Biochemist: What surface of the target does this binder cover?

Structural biologist: A largely hydrophobic stretch of loops on a Trm112 family protein from Flavobacteriales, plus the flanking helices. Structures and binding effects alike are computed, not measured.

Biochemist: Here is the target: MQKLMLNKLCCPMDKSELHIEIYKEDETGEVLEGMMTCPDCKRYYPIIYSIPIMTPDDYRQKELEAPMLKRWGLEMDASKPETFQLASSSHVAIEK

And the starting 90-residue minibinder: DHNFFFFLYLLYSQPDLLKKMSKSELQKLLVEEYRKDLKFAKELEKSVDDKKEFREIVKAHYEGGKNYFVDNFGVDGSELQKIIDDFLNN

Co-folded model of the target and the binder:
């Protein structure tokens, strides 16, 4: 996903502007890894292998996402397994 | 030139657009965009270190989309699944 497209992405639940952290990009401006979070509903939408994972909840697979979150120093909130929110104890995302 | 991996987000975020489309139009659009995205995924795979993890992520993402549109819009999932399987097997 090209970096220029990031500002066109909104939270699919409430259309809020997303907070975006980029963890990895290539020389062409392709974002390979990142994290998007909604400031209103607090849901997270990771970018994994250039794919923005914004699939509706019942069709999304947390188990496949968990290793990527862990590599970024993040964890899903285990007390809210159906909400796709980050654990409040998660560290600040790794810059760059 | 093409914004790969973006089209499922566009559909998920535009329910009014989906309501205007016939099942046949939505089916045709999904097939076209799945082919483009999974062809690109095959090219991207060449530069990915963990190809197994990459294929699992791509599989889950496009099967998730397929199941969503089958369940909620009644599209035919078999052609979409064939496109996913072709990516996984080639």
């Amino acid at each position: 996903m090209q970096k220029l497209m990031l500002n066109k992405l909104c939270c699919p639940m409430d259309k809020s502007e997303l907070h975006i952290e980029i963890y990895k990009e290539d020389e062409t401006g392709e974002v390979l890894e990142g994290m998007m979070t909604c400031p209103d509903c607090k849901r997270y939408y990771p970018i994994i292998y250039s794919i923005p994972i914004m699939t509706p909840d019942d069709y999304r697979q947390k188990e496949l996402e968990a290793p990527m979150l862990k590599r970024w120093g993040l964890e899903m909130d285990a007390s809210k397994p159906e909400t796709f929110q980050l654990a409040s104890s998660s560290h600040v995302a790794i810059e760059k | 030139d093409h914004n790969f991996f973006f089209f499922l987000y566009l559909l998920y975020s535009q329910p009014d657009l989906l309501k205007k489309m016939s099942k046949s139009e939505l089916q045709k659009l999904l097939v076209e965009e799945y082919r483009k995205d999974l062809k690109f995924a095959k090219e991207l795979e060449k530069s990915v270190d963990d190809k197994k993890e990459f294929r699992e992520i791509v599989k889950a993402h496009y099967e998730g989309g397929k199941n969503y549109f089958v369940d909620n819009f009644g599209v035919d999932g078999s052609e979409l699944q064939k496109i996913i399987d072709d990516f996984l097997n080639n």

How do they meet?

Structural biologist: The binder's first helix lies against target M1, M5, L9 and M54 to P56. Its fourth helix runs across target I48, Y49, I51 and Y59. Each trial is compared with the incumbent, the best design so far.

Biochemist: What does L44K+E53L do to the binder?

Structural biologist: Predicted binding is about the same, so the start remains the incumbent. L53 cannot keep the glutamate's hydrogen bond to target Y49 or salt bridge to R71. However, K44 now rests on Y49 and binder D49 hydrogen-bonds to it, which may compensate.

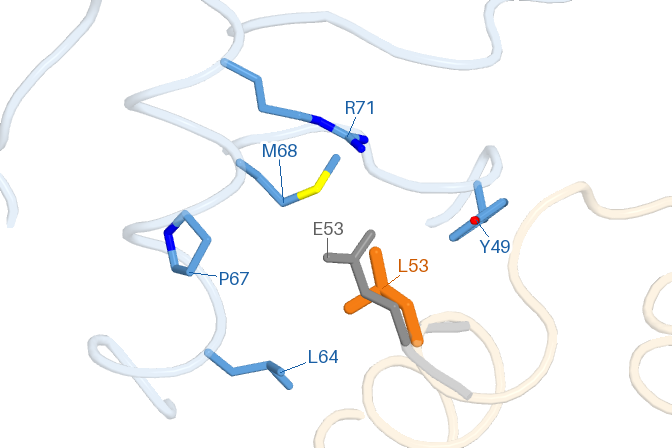
E53L near target Y49 and R71, with the old side chain gray, the new one orange and target residues blue. Only one of the repeated predictions is pictured each time, with dashes for its possible hydrogen bonds; the text goes by what most predictions agree on, which may be fewer bonds.

Biochemist: And L44M+Y68W?

Structural biologist: The modelled interface holds level, and neither swap is kept. M44 reaches target Y49, while W68 covers target P56 and Y59 as the tyrosine did, suggesting room for a larger ring.

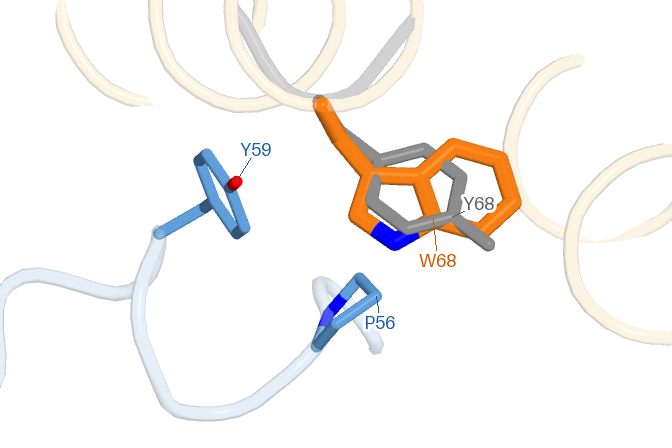
Y68W beside target P56 and Y59.

Biochemist: What about Y9Q+D71A?

Structural biologist: It is predicted to bind more tightly and becomes the incumbent. The tyrosine hydrogen-bonded to target C10's backbone; Q9 instead bonds to the backbone of P52 and M54, plausibly because an amide can both donate and accept. A71 gives up a hydrogen bond to target Y59, while binder D16 gains a salt bridge with target K15. Neither swap can take sole credit.

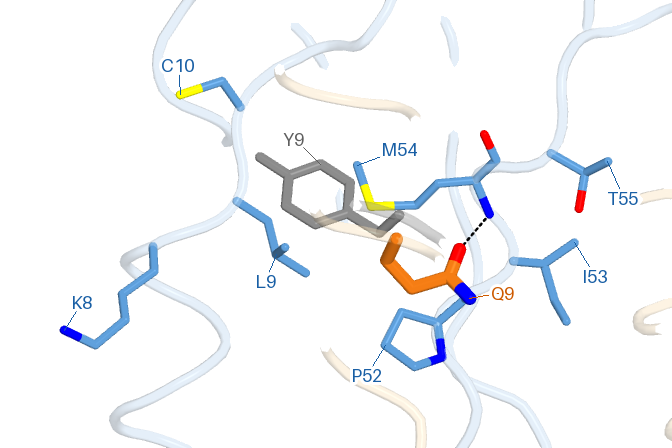
Y9Q with target C10, P52 and M54.

Biochemist: With those in place, F5D+N67F?

Structural biologist: The modelled interface deteriorates sharply, so the pair is dropped. F5 lay against target S50 and I51, whereas D5 only grazes I51. F67 still meets target Y59. Putting a charge in place of a ring on that greasy surface is the likelier cause.

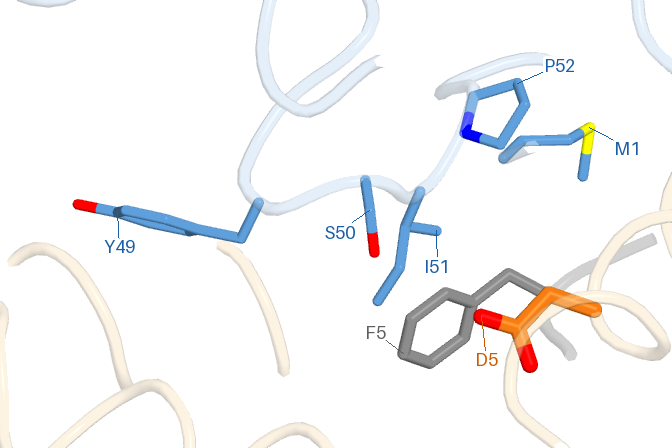
F5D next to target S50 and I51.

Biochemist: How does S13W+L44K fare?

Structural biologist: It is predicted to bind more weakly and is set aside. W13 trades target C10 for P12, P56 and a backbone hydrogen bond to M54, and K44 forms a salt bridge with target E30. But binder F6, Q9 and D16 all lose contacts, so the bulky indole may displace its neighbours.

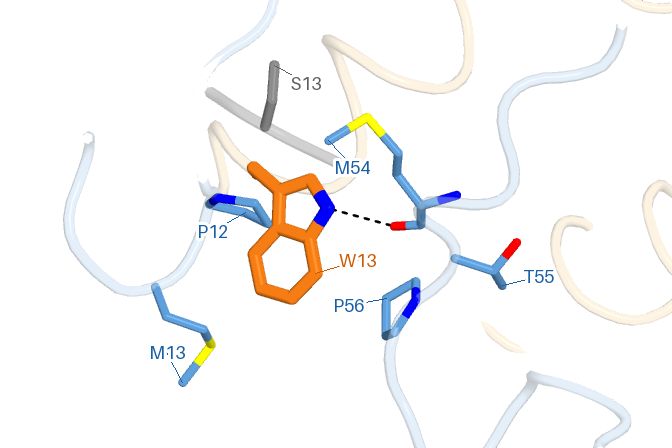
S13W near target P12, M54 and P56, with the old binder laid onto the new pose.

Biochemist: N3H+E56L?

Structural biologist: There is no real change in predicted binding, and the incumbent stays. H3 touches target M5 as the asparagine did, and position 56 remains at the fringe of target L64.

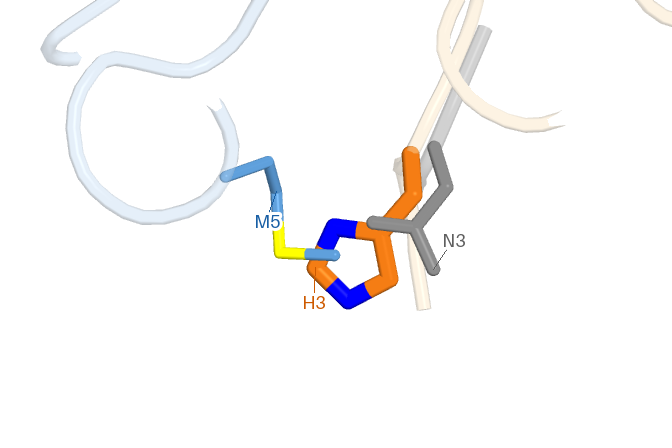
N3H beside target M5.

Biochemist: And F4T+E56V?

Structural biologist: The modelled interface is comparable, and neither swap is adopted. F4 hardly reached target M1; T4 hydrogen-bonds to target E30, and V56 settles against target L64. Binder A60 loses target Q61, perhaps offsetting those gains.

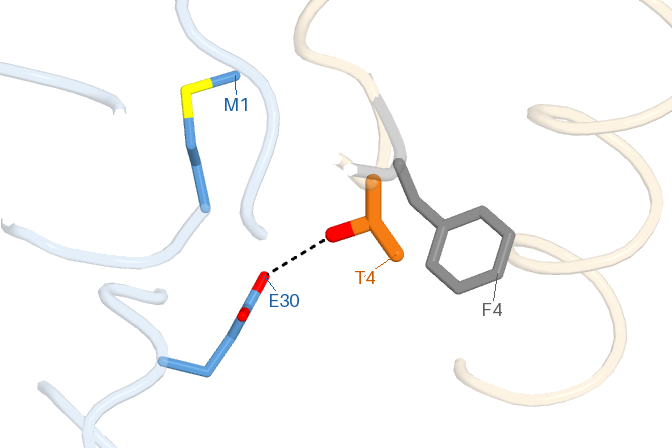
F4T with target M1 and E30.

Biochemist: What happens with P15A+Y68R?

Structural biologist: This design is predicted to bind far more weakly and is discarded. The contacts do not explain it: position 15 has no stable partner either way, and R68 still meets target P56 and Y59. An aromatic ring may suit those rings better, or the proline may shape the binder's fold.

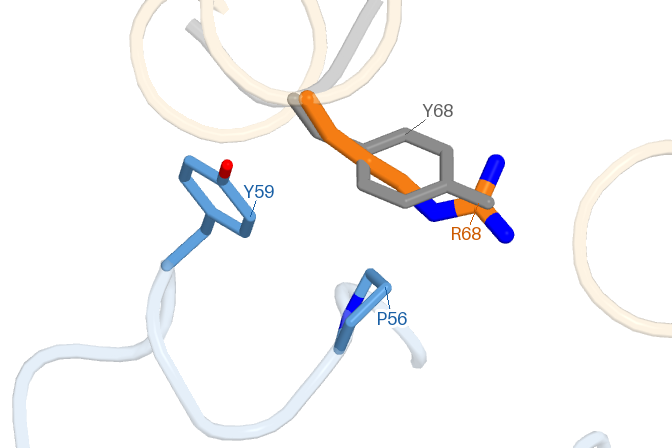
Y68R against target P56 and Y59.

Biochemist: D16E+I57P?

Structural biologist: The modelled interface deteriorates, leaving the incumbent in place. E16 preserves the salt bridge to target K15. I57 spanned target I48, Y49 and L64, but P57 reaches only I48, and a proline probably also strains the helix.

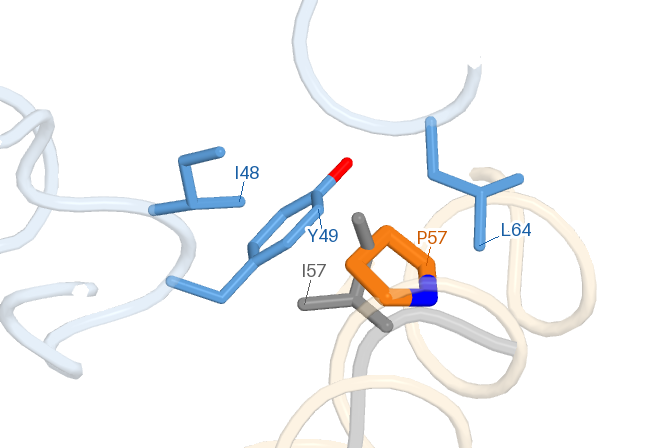
I57P near target I48, Y49 and L64.

Biochemist: What comes of H61K+G64I?

Structural biologist: Much weaker predicted binding rules it out. K61 retains target I51 and the hydrogen bond to T55 but loses I53. Binder I64 adds bulk against target Y59 and Q61, while binder A60 and N67 lose those same partners. The helix may need a tiny residue there to sit close, though the lysine could share the blame.

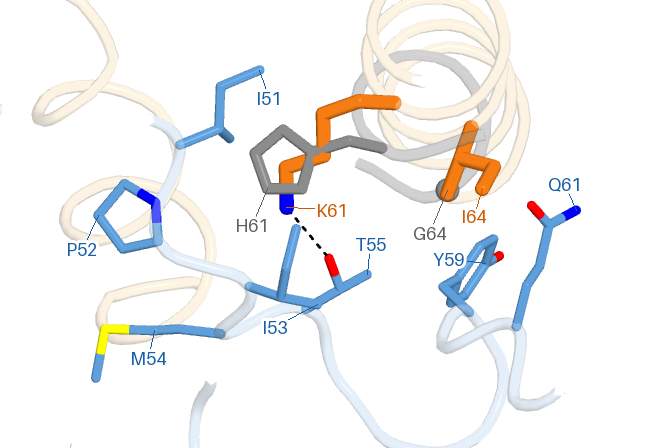
H61K+G64I among target I51, I53, T55, Y59 and Q61.

Biochemist: And F6T+N72D?

Structural biologist: Predicted binding stays roughly even, so the incumbent stands. T6 keeps target M1 and M5 but lets go of K8 and L9. Binder Q9 and L10 pick up target M1 and K8, possibly filling in. Position 72 only skims target Y59 either way.

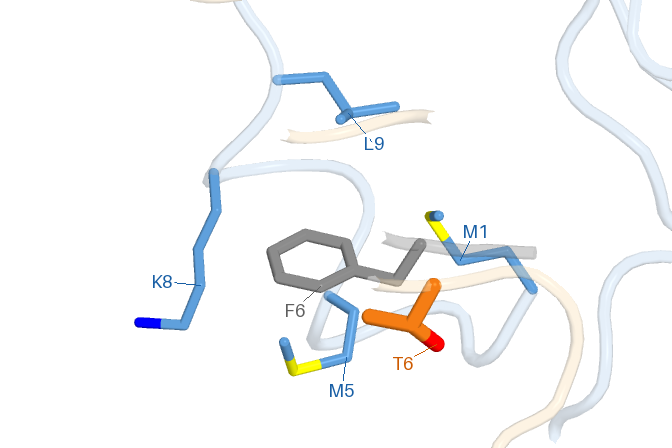
F6T with target M1, M5, K8 and L9.

Biochemist: What about F6W+I57A?

Structural biologist: The modelled interface deteriorates severely, and both swaps are dropped. Of the phenylalanine's four target partners, W6 keeps only M1. A57 is too short to fill the hydrophobic site and just brushes target Y49. Since the design with T6 coped with fewer contacts, I suspect the alanine, though tryptophan may also fit poorly.

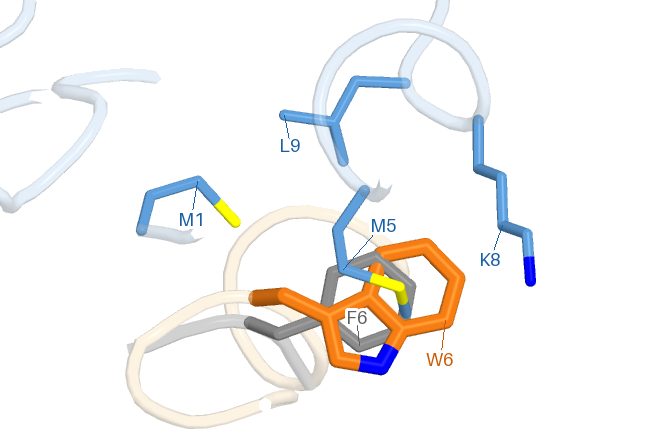
F6W with target M1, M5, K8 and L9.

Biochemist: A60L+N72L?

Structural biologist: That pair is predicted to bind more weakly and is not kept. L60 shifts from target Q61 to L64, and L72 leans on target Y59. The contacts give no clear cause, though leucine may crowd a spot that suits alanine.

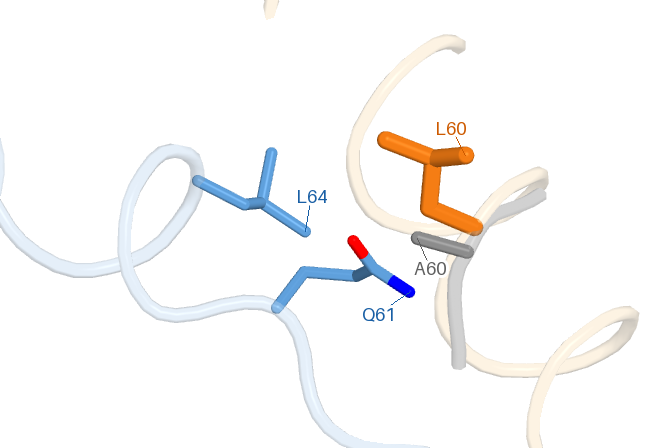
A60L near target Q61 and L64.

Biochemist: How about F4N+S47K?

Structural biologist: The modelled interface improves, making this the incumbent. Both new residues are peripheral: N4 skirts target M1 and E30, and K47 approaches target D26, where its charge may help. Binder S13 gains target L9 and M54, while Q9 exchanges some packing on M54 for M1. The benefit may be indirect and cannot be assigned to either swap.

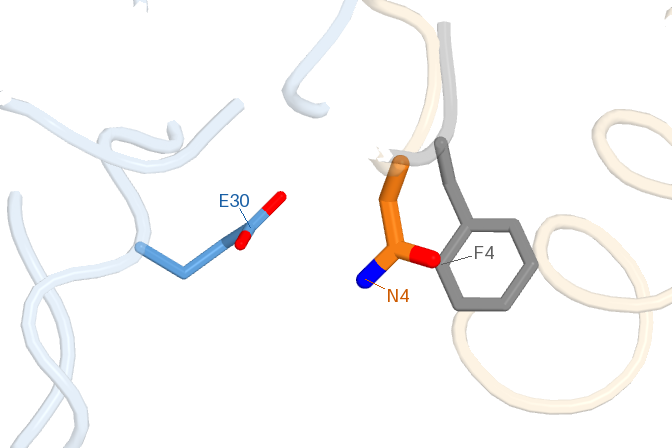
F4N beside target E30.

Biochemist: From there, L44V+I57K?

Structural biologist: Predicted binding weakens, so the incumbent holds. V44 remains marginal. K57 touches target I48, Y49 and L64 and even hydrogen-bonds to L64's backbone, but burying a charge among those side chains is probably costly. Binder Q9 and S13 also lose their new contacts with target M1 and L9.

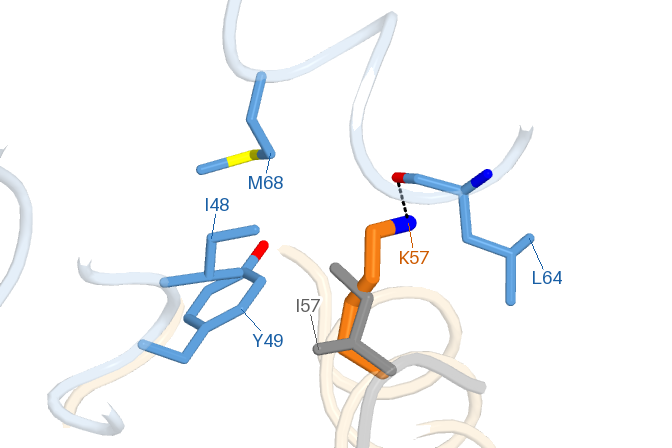
K57 from the I57K swap among target I48, Y49 and L64.

Biochemist: And F54Y+Y62I?

Structural biologist: It is predicted to bind more weakly and is passed over. Y54 sits on target Y49 as before, and I62 loses only a faint touch on target I51. Binder F5, Q9 and S13 shed contacts, hinting that altered packing within the binder shifts its N-terminal region.

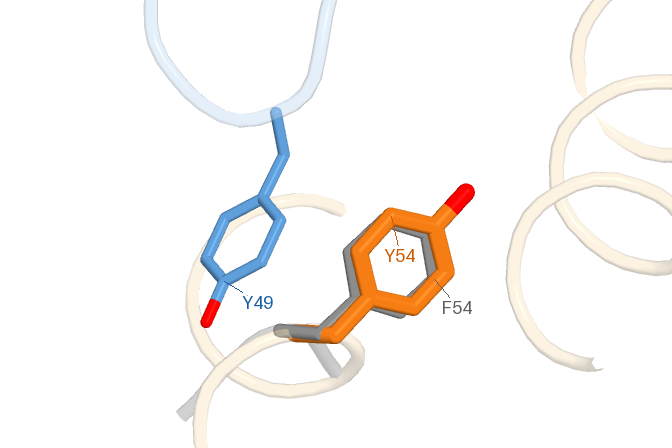
F54Y against target Y49.

Biochemist: Which design comes out best overall?

Structural biologist: The one carrying F4N+Y9Q+S47K+D71A, predicted to bind far more tightly than the start, with a confidently modelled interface.

Its sequence is: DHNNFFFLQLLYSQPDLLKKMSKSELQKLLVEEYRKDLKFAKELEKKVDDKKEFREIVKAHYEGGKNYFVANFGVDGSELQKIIDDFLNN

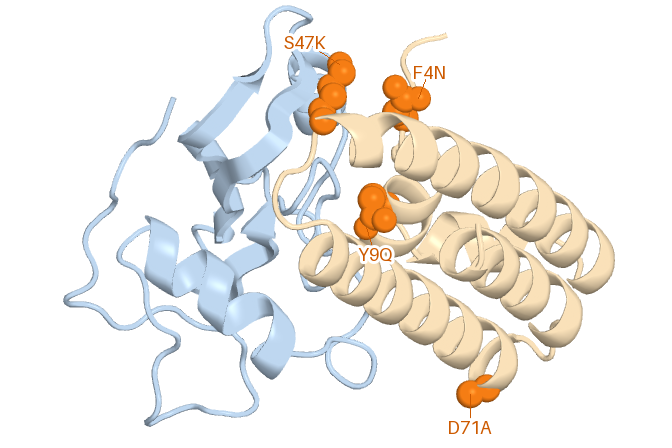
The final complex, with the target pale blue, the binder pale orange and side chains that differ from the start as orange spheres.

Biochemist: So what does this target want from a binder?

Structural biologist: The predictions favor hydrophobic coverage of its loops: binder F5 on target S50 and I51, I57 on I48 and Y49, F54 on Y49, and an aromatic residue at binder 68 on P56 and Y59. They also favor glutamine at binder 9 to bond with the target backbone, H61 against target I51, I53 and T55, and small residues at binder 13, 60 and 64. Binder positions 3, 6 and 56 tolerate some variation.

Because swaps came in pairs, these preferences are inferences. The predictions argue against charge at binder 5, 57 or 68, against alanine or proline at 57, and against adding bulk merely to make more contacts.